Fitting a helical minibinder to an XRE family regulator

The chemical problem at this site was to cover an uneven, largely polar surface, where a loop bearing histidine and tyrosine lay among helices carrying charged side chains. Polar groups covered by a binder give up their water and need other partners in return. The target was a DNA-binding XRE family transcriptional regulator from Actinomycetes, possibly one domain of it. All structures and binding outcomes here were predicted by computation, and none was measured in an assay.

Target sequence: MTFGDRMREYRDHRGWSLGDLARATHYSRGHLSNVENGRKTPTEELVRACDRALRAKGELIGAFEARP

Starting binder sequence: DEEAEHLRRALERYRREAPGEPRLYRRAERLYERVVRLKARMAAEGATRESEDELDDLQQQLAAALNRLVEYVERRRREEREGA

Co-folded model of the target and the binder:
């Protein structure tokens, strides 16, 4: 399961669109889409912002750190 | 440009809500201005691979700077609730 898959899973659980996540994190919708789809590697800063906005309680940070 | 307008509103909000961190705010403000100027130049002159990469990098830097302001504001609010 990719990091992008985990990010989308938490976003879907919250009932948020990519636009909602973009508004909450200030990252562009296009960049977030690229991260979710695996076309771009997230930065640590992006991961922390998404974890906070989606109330993932460190789970997205953990998923990022577990990447091969 | 909806994304640029959203970012402008966020920056204005943090100017009012986080006056104790002018350096964090000023960094975000400078990055926002660079994004706006670059987008205007790309619209007038046409995008290239180089300008698209520059814009993406600036937008990521701006988002990171704004999120540091978010972290600051949330930390201050948490400390106020706890009486620290």

The 84-residue binder met the target through its first and third helices. Each variant carried one mutation in the binder and was compared with the template, meaning the best design up to that point.

1. The A64Q variant was predicted to bind about as strongly as the template. Binder Ala64, in helix 3, rested against target Glu45, and glutamine did the same. The longer side chain was accommodated, but its amide found no hydrogen bond to the target. Ala64 was retained.

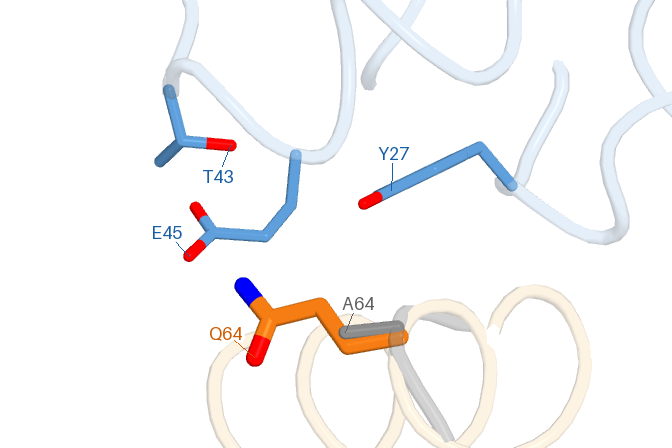
The A64Q mutation with target Tyr27, Thr43 and Glu45, showing the old side chain in gray, the new one in orange and target residues in blue. Here and below, any dashes link polar atoms that lie close in one sampled model; only those that persist from model to model count as bonds in the text.

2. Carrying L66M, the binder formed a modelled interaction that roughly matched that of the template. Leucine and methionine at this helix 3 position both lay against His26 in the target's loop. Either nonpolar side chain apparently covered the ring adequately, and the template kept its leucine.

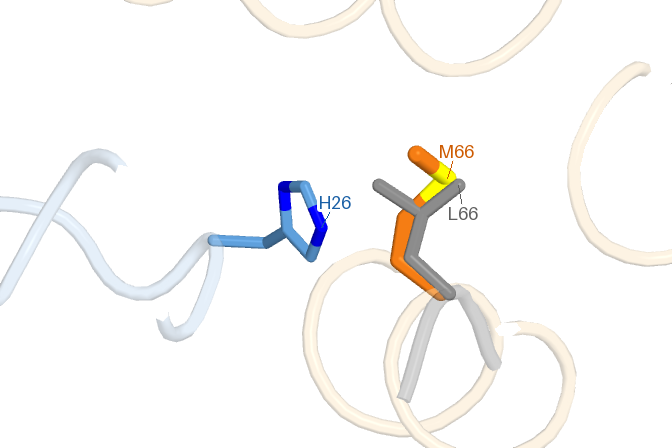
The L66M mutation beside target His26.

3. The predicted affinity conferred by E71L was about equal to that of the template. Binder Glu71, in helix 3, had formed salt bridges with target Arg48 and Arg52. Leucine offered only nonpolar contact with Arg52, and binder Val70 lost touch with that arginine. The salt bridges perhaps contributed little because water competes well for exposed charges. The mutation was not adopted.

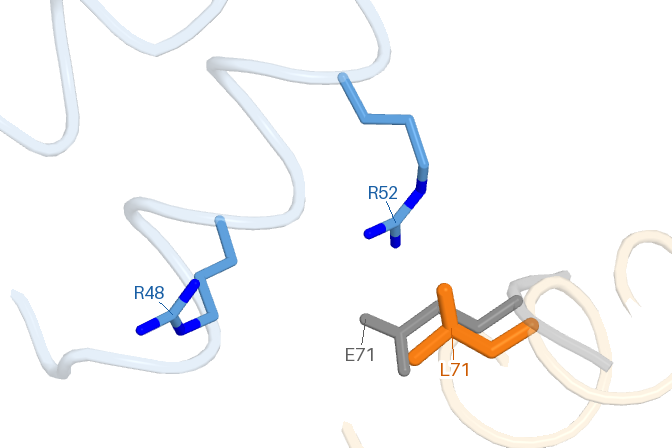
The E71L mutation with target Arg48 and Arg52.

4. There was reason to expect that Q60A made binding stronger. Binder Gln60, in helix 3, had leaned on target His31 and hydrogen-bonded to it. Alanine instead touched target Tyr27, while binder Asp56 gained a hydrogen bond to His31. Shortening the side chain plausibly let the helix settle against the tyrosine and freed the histidine for a charged partner. This variant became the template.

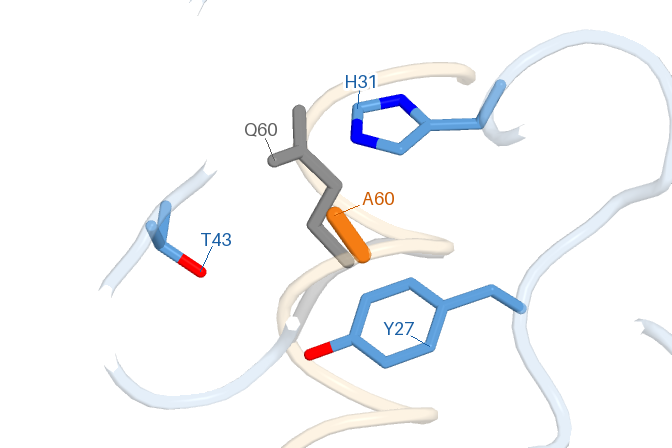
The Q60A mutation with target Tyr27, His31 and Thr43.

5. Following V70D, predicted binding was essentially unaltered. Binder Val70, in helix 3, had rested against target Arg52, whereas aspartate hydrogen-bonded to target His26. In this template, exchanging a nonpolar contact for a polar one seemed to be an even trade, and valine stayed.

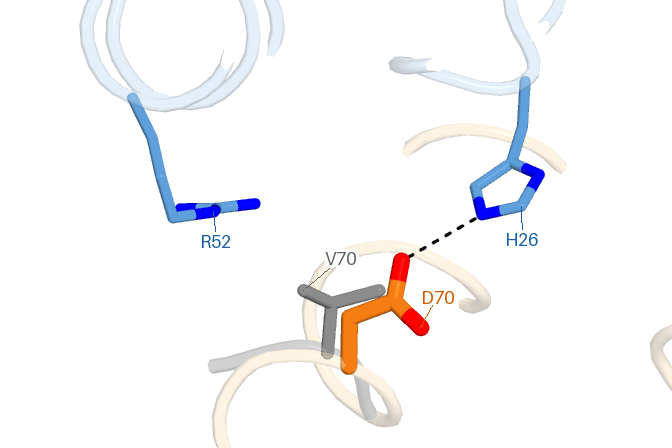
The V70D mutation with target His26 and Arg52.

6. With D56P applied, computed binding was greatly reduced. Binder Asp56 had tied helix 3 to the target through a hydrogen bond with His31 and a salt bridge with Lys40. The proline variant could not be placed reliably on the target. Proline both removes the carboxylate and interrupts helical backbone hydrogen bonding, so the two possible causes could not be separated. Asp56 was kept.

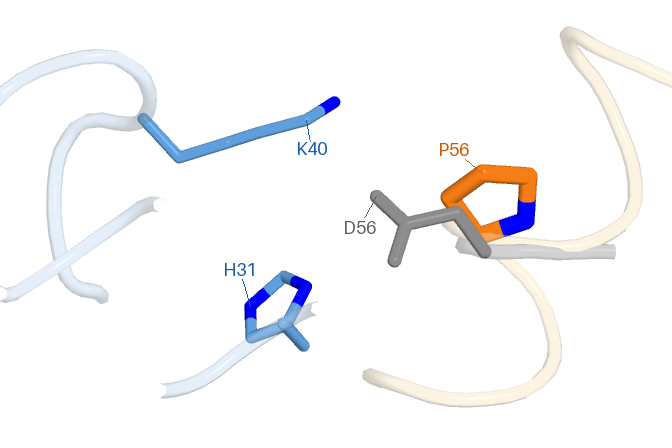
The D56P mutation with target His31 and Lys40, the variant laid onto the template's pose.

7. The A63P variant was predicted to bind far less strongly than the template. Binder Ala63, in helix 3, sat against target His26 and Tyr27. Proline still touched both, but the hydrogen bond from binder Asp56 to target His31 disappeared. A distortion of the helix, felt two turns away, was a plausible explanation. The template was unchanged.

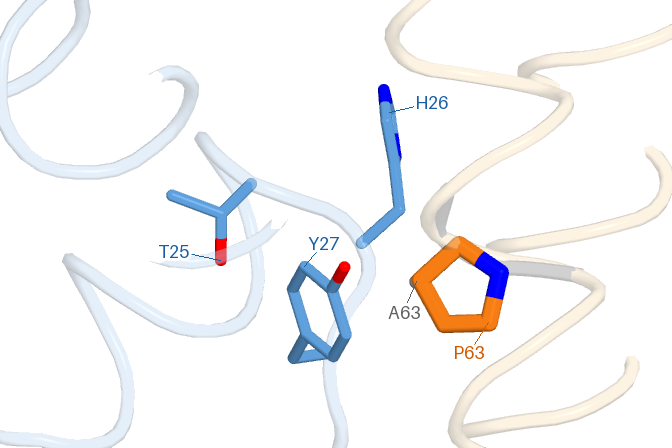
The A63P mutation with target Thr25, His26 and Tyr27.

8. Carrying E74A, the binder formed a predicted interaction comparable to that of the template. Binder Glu74, farther along helix 3, had only grazed target Arg52, and alanine made no lasting contact with the target. There was apparently little to lose at this edge of the interface. Glutamate remained.

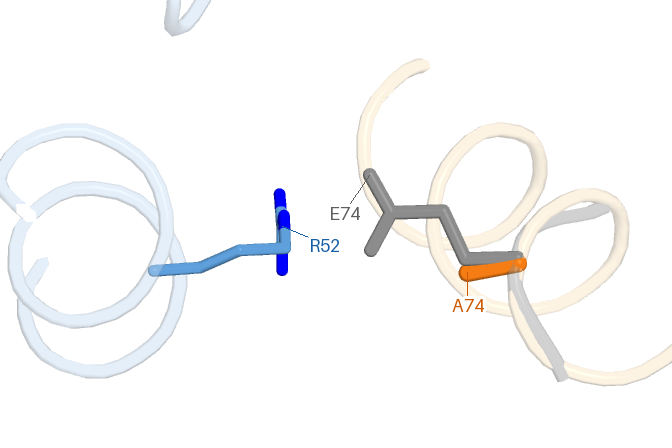
The E74A mutation near target Arg52.

9. The modelled affinity conferred by Y14L exceeded that of the template. Binder Tyr14, in helix 1, had hydrogen-bonded to target His26, while leucine had no persistent target contact. The contacts alone did not explain the gain. Leucine may have fitted better between the binder's helices, or removing the tyrosine may have opened His26 to other partners. Y14L joined Q60A in the template.

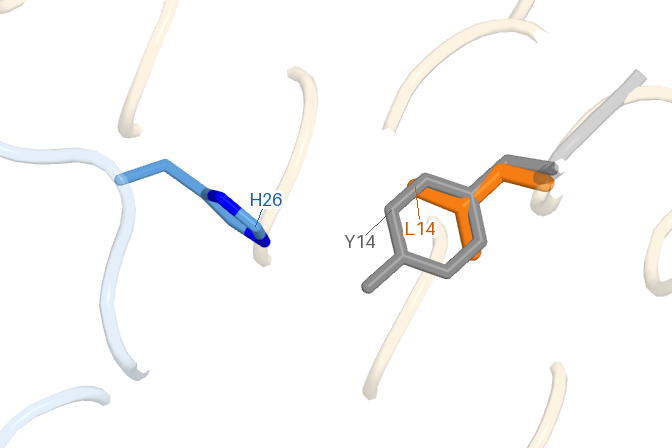
The Y14L mutation near target His26.

10. H6F was expected to make binding weaker. In the current template, binder His6 in helix 1 lay along target Arg23 and hydrogen-bonded both to its backbone and to target His26. Phenylalanine preserved the contact with Arg23 but, lacking ring nitrogens, made neither bond. The position therefore seemed to need the polar atoms of histidine as well as its flat ring, and His6 was retained.

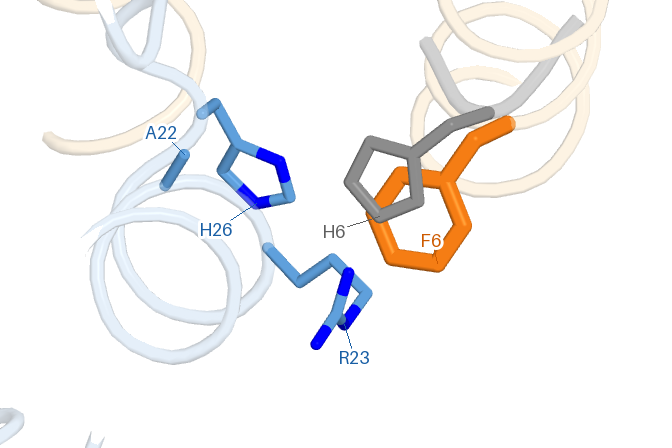
The H6F mutation with target Ala22, Arg23 and His26.

11. Following A63S, predicted binding fell sharply. Binder Ala63 had presented its methyl group to target His26 and Tyr27. Serine kept the Tyr27 contact and hydrogen-bonded to the backbone of His26. That bond may not have repaid the cost of burying a hydroxyl, and serine also favors helices less than alanine does. Together with the proline result, this suggested a closely fitted site that depended on a regular helix. Alanine stayed.

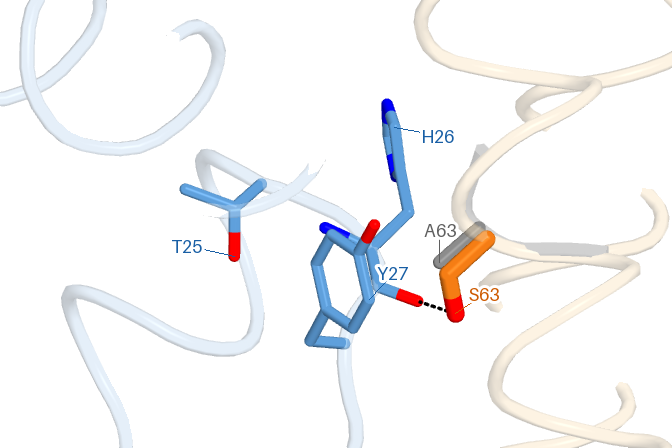
The A63S mutation with target Thr25, His26 and Tyr27.

12. With N67A applied, modelled binding was severely reduced. Binder Asn67, in helix 3, had hydrogen-bonded to the backbone of target Thr25 and to target Arg52, while resting against target Ala49. The alanine variant yielded no trustworthy bound arrangement. Because alanine suits helices well, the likely cause was loss of the amide, which can donate and accept hydrogen bonds at once and so bridge target helices. Asn67 was kept.

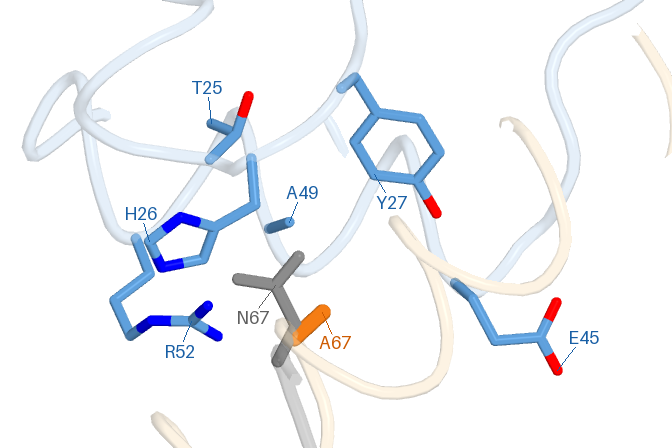
The N67A mutation with target Thr25, His26, Tyr27, Glu45, Ala49 and Arg52, the variant laid onto the template's pose.

13. The V70D variant, now made in the template containing Y14L, was predicted to bind more strongly than that template. As before, binder position 70 exchanged contact with target Arg52 for a hydrogen bond to target His26. Binder Asn67 also gained close contact with target Thr25. Meanwhile, binder Leu7 drew away from His26, and the Glu71 salt bridge and Glu74 packing with Arg52 were lost. Only Y14L distinguished this background from that of variant 5, suggesting that aspartate paid off once Tyr14 no longer competed for His26. V70D was carried forward.

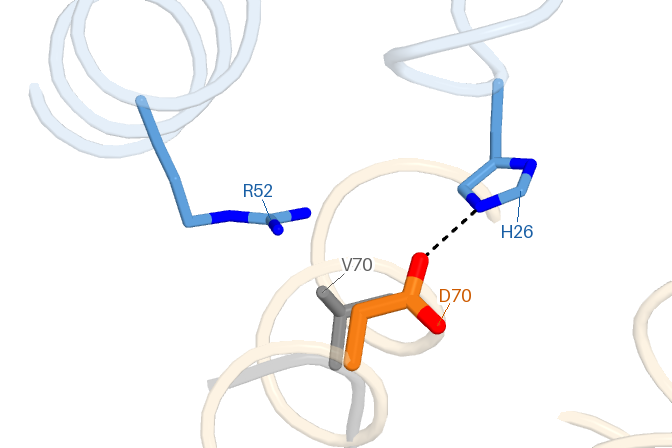
The V70D mutation in the Y14L background, with target His26 and Arg52.

14. Carrying A63L, the binder formed a far weaker predicted interaction than the template did. Where binder Ala63 had fitted against target His26 and Tyr27, leucine left the complex without a dependable modelled position. Leucine is nonpolar and readily helical, so its bulk was the probable fault. Alanine, which was retained, was the only residue tried here that combined small size, nonpolar character and a good fit to a helix.

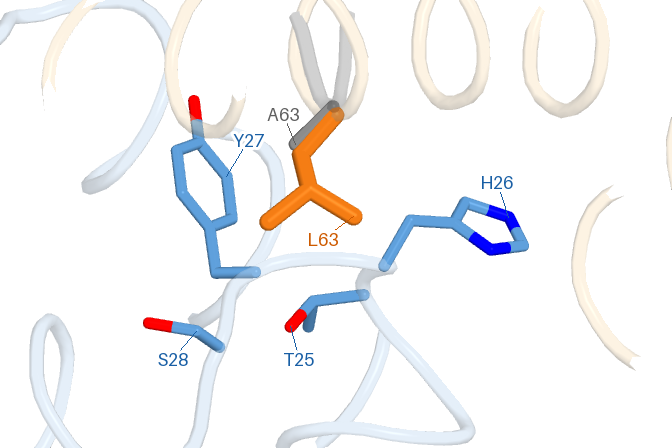
The A63L mutation with target Thr25, His26, Tyr27 and Ser28, the variant laid onto the template's pose.

15. The computed affinity conferred by L7S was about level with that of the template. Binder Leu7, in helix 1, by now only brushed target His26. Serine had no sustained target contact, while neighboring binder His6 gained close contact with His26. The leucine appeared to add little to the interface, but the mutation brought no advantage and was left out.

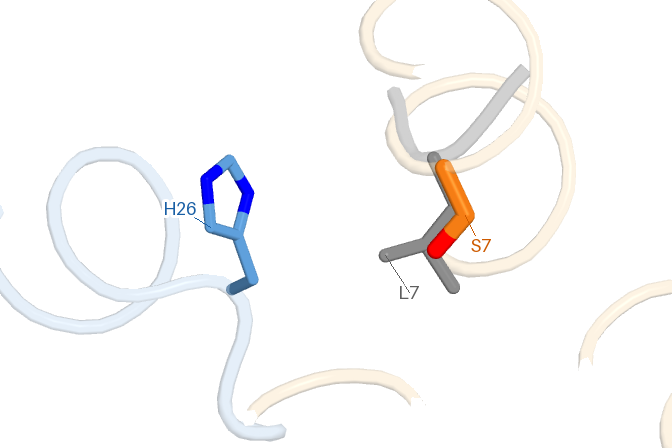
The L7S mutation near target His26.

16. There was reason to expect that A10Y made binding much weaker. Binder Ala10, in helix 1, had been at the very limit of contact with target His26, and tyrosine pressed against it. Binder His6 lost both its packing and its backbone hydrogen bond with target Arg23, and binder Glu3 lost contact with target Ser28. A new salt bridge from binder Arg68 to target Glu45 did not compensate. The large ring probably levered helix 1 away from the target, and Ala10 was kept.

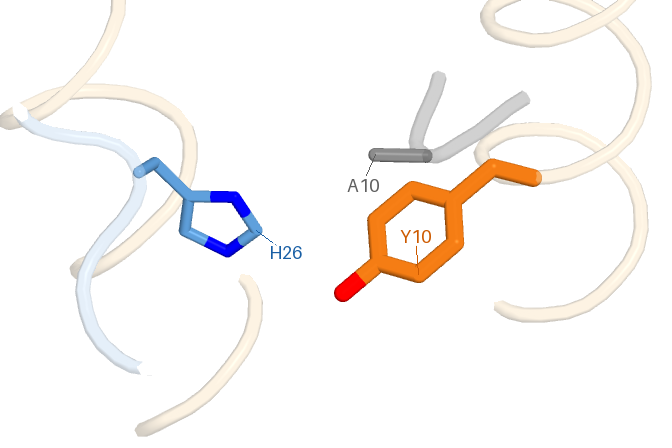
The A10Y mutation beside target His26, the template laid onto the variant's pose.

The best design overall was variant 13, which combined Y14L, Q60A and V70D. It was predicted to bind far more strongly than the starting design, with a confidently modelled interface.

Final binder sequence: DEEAEHLRRALERLRREAPGEPRLYRRAERLYERVVRLKARMAAEGATRESEDELDDLQAQLAAALNRLDEYVERRRREEREGA

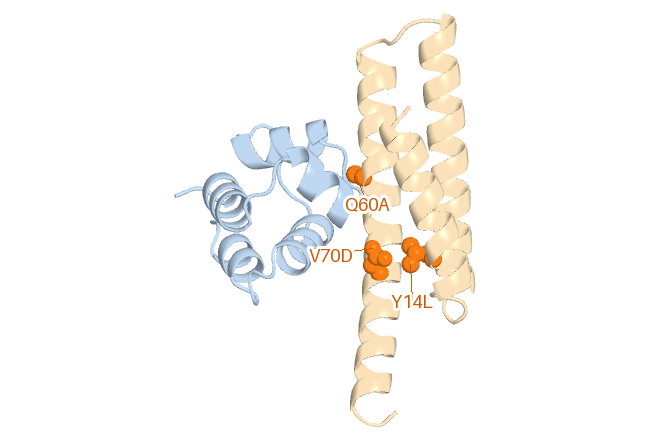
The whole final complex, with the target in pale blue, the binder in pale orange and the side chains changed by Y14L, Q60A and V70D as orange spheres.

The predictions favored a binder whose third helix lay close against the target's His26 and Tyr27. That fit called for alanine at binder positions 60 and 63, with position 63 tolerating none of proline, serine or leucine. Binder Asn67 supplied an amide for the target's Thr25 backbone and Arg52, and binder Asp56 offered a carboxylate to target His31 and Lys40, although it was tested only against proline. Around target His26, the preferred arrangement was a hydrogen-bonding histidine at binder position 6, which also held the target's Arg23 backbone, and aspartate at 70 in combination with leucine at 14.

Binder positions 7, 64, 66, 71 and 74 accepted the substitutions tried with little predicted effect. The changes disfavored by the predictions were proline within the contacting helix, bulk at positions 10 and 63, and loss of the hydrogen-bonding groups at 6 and 67. An added hydrogen bond or salt bridge did not by itself improve predicted binding, and the models favored preserving the close fit of both helices around the target's loop.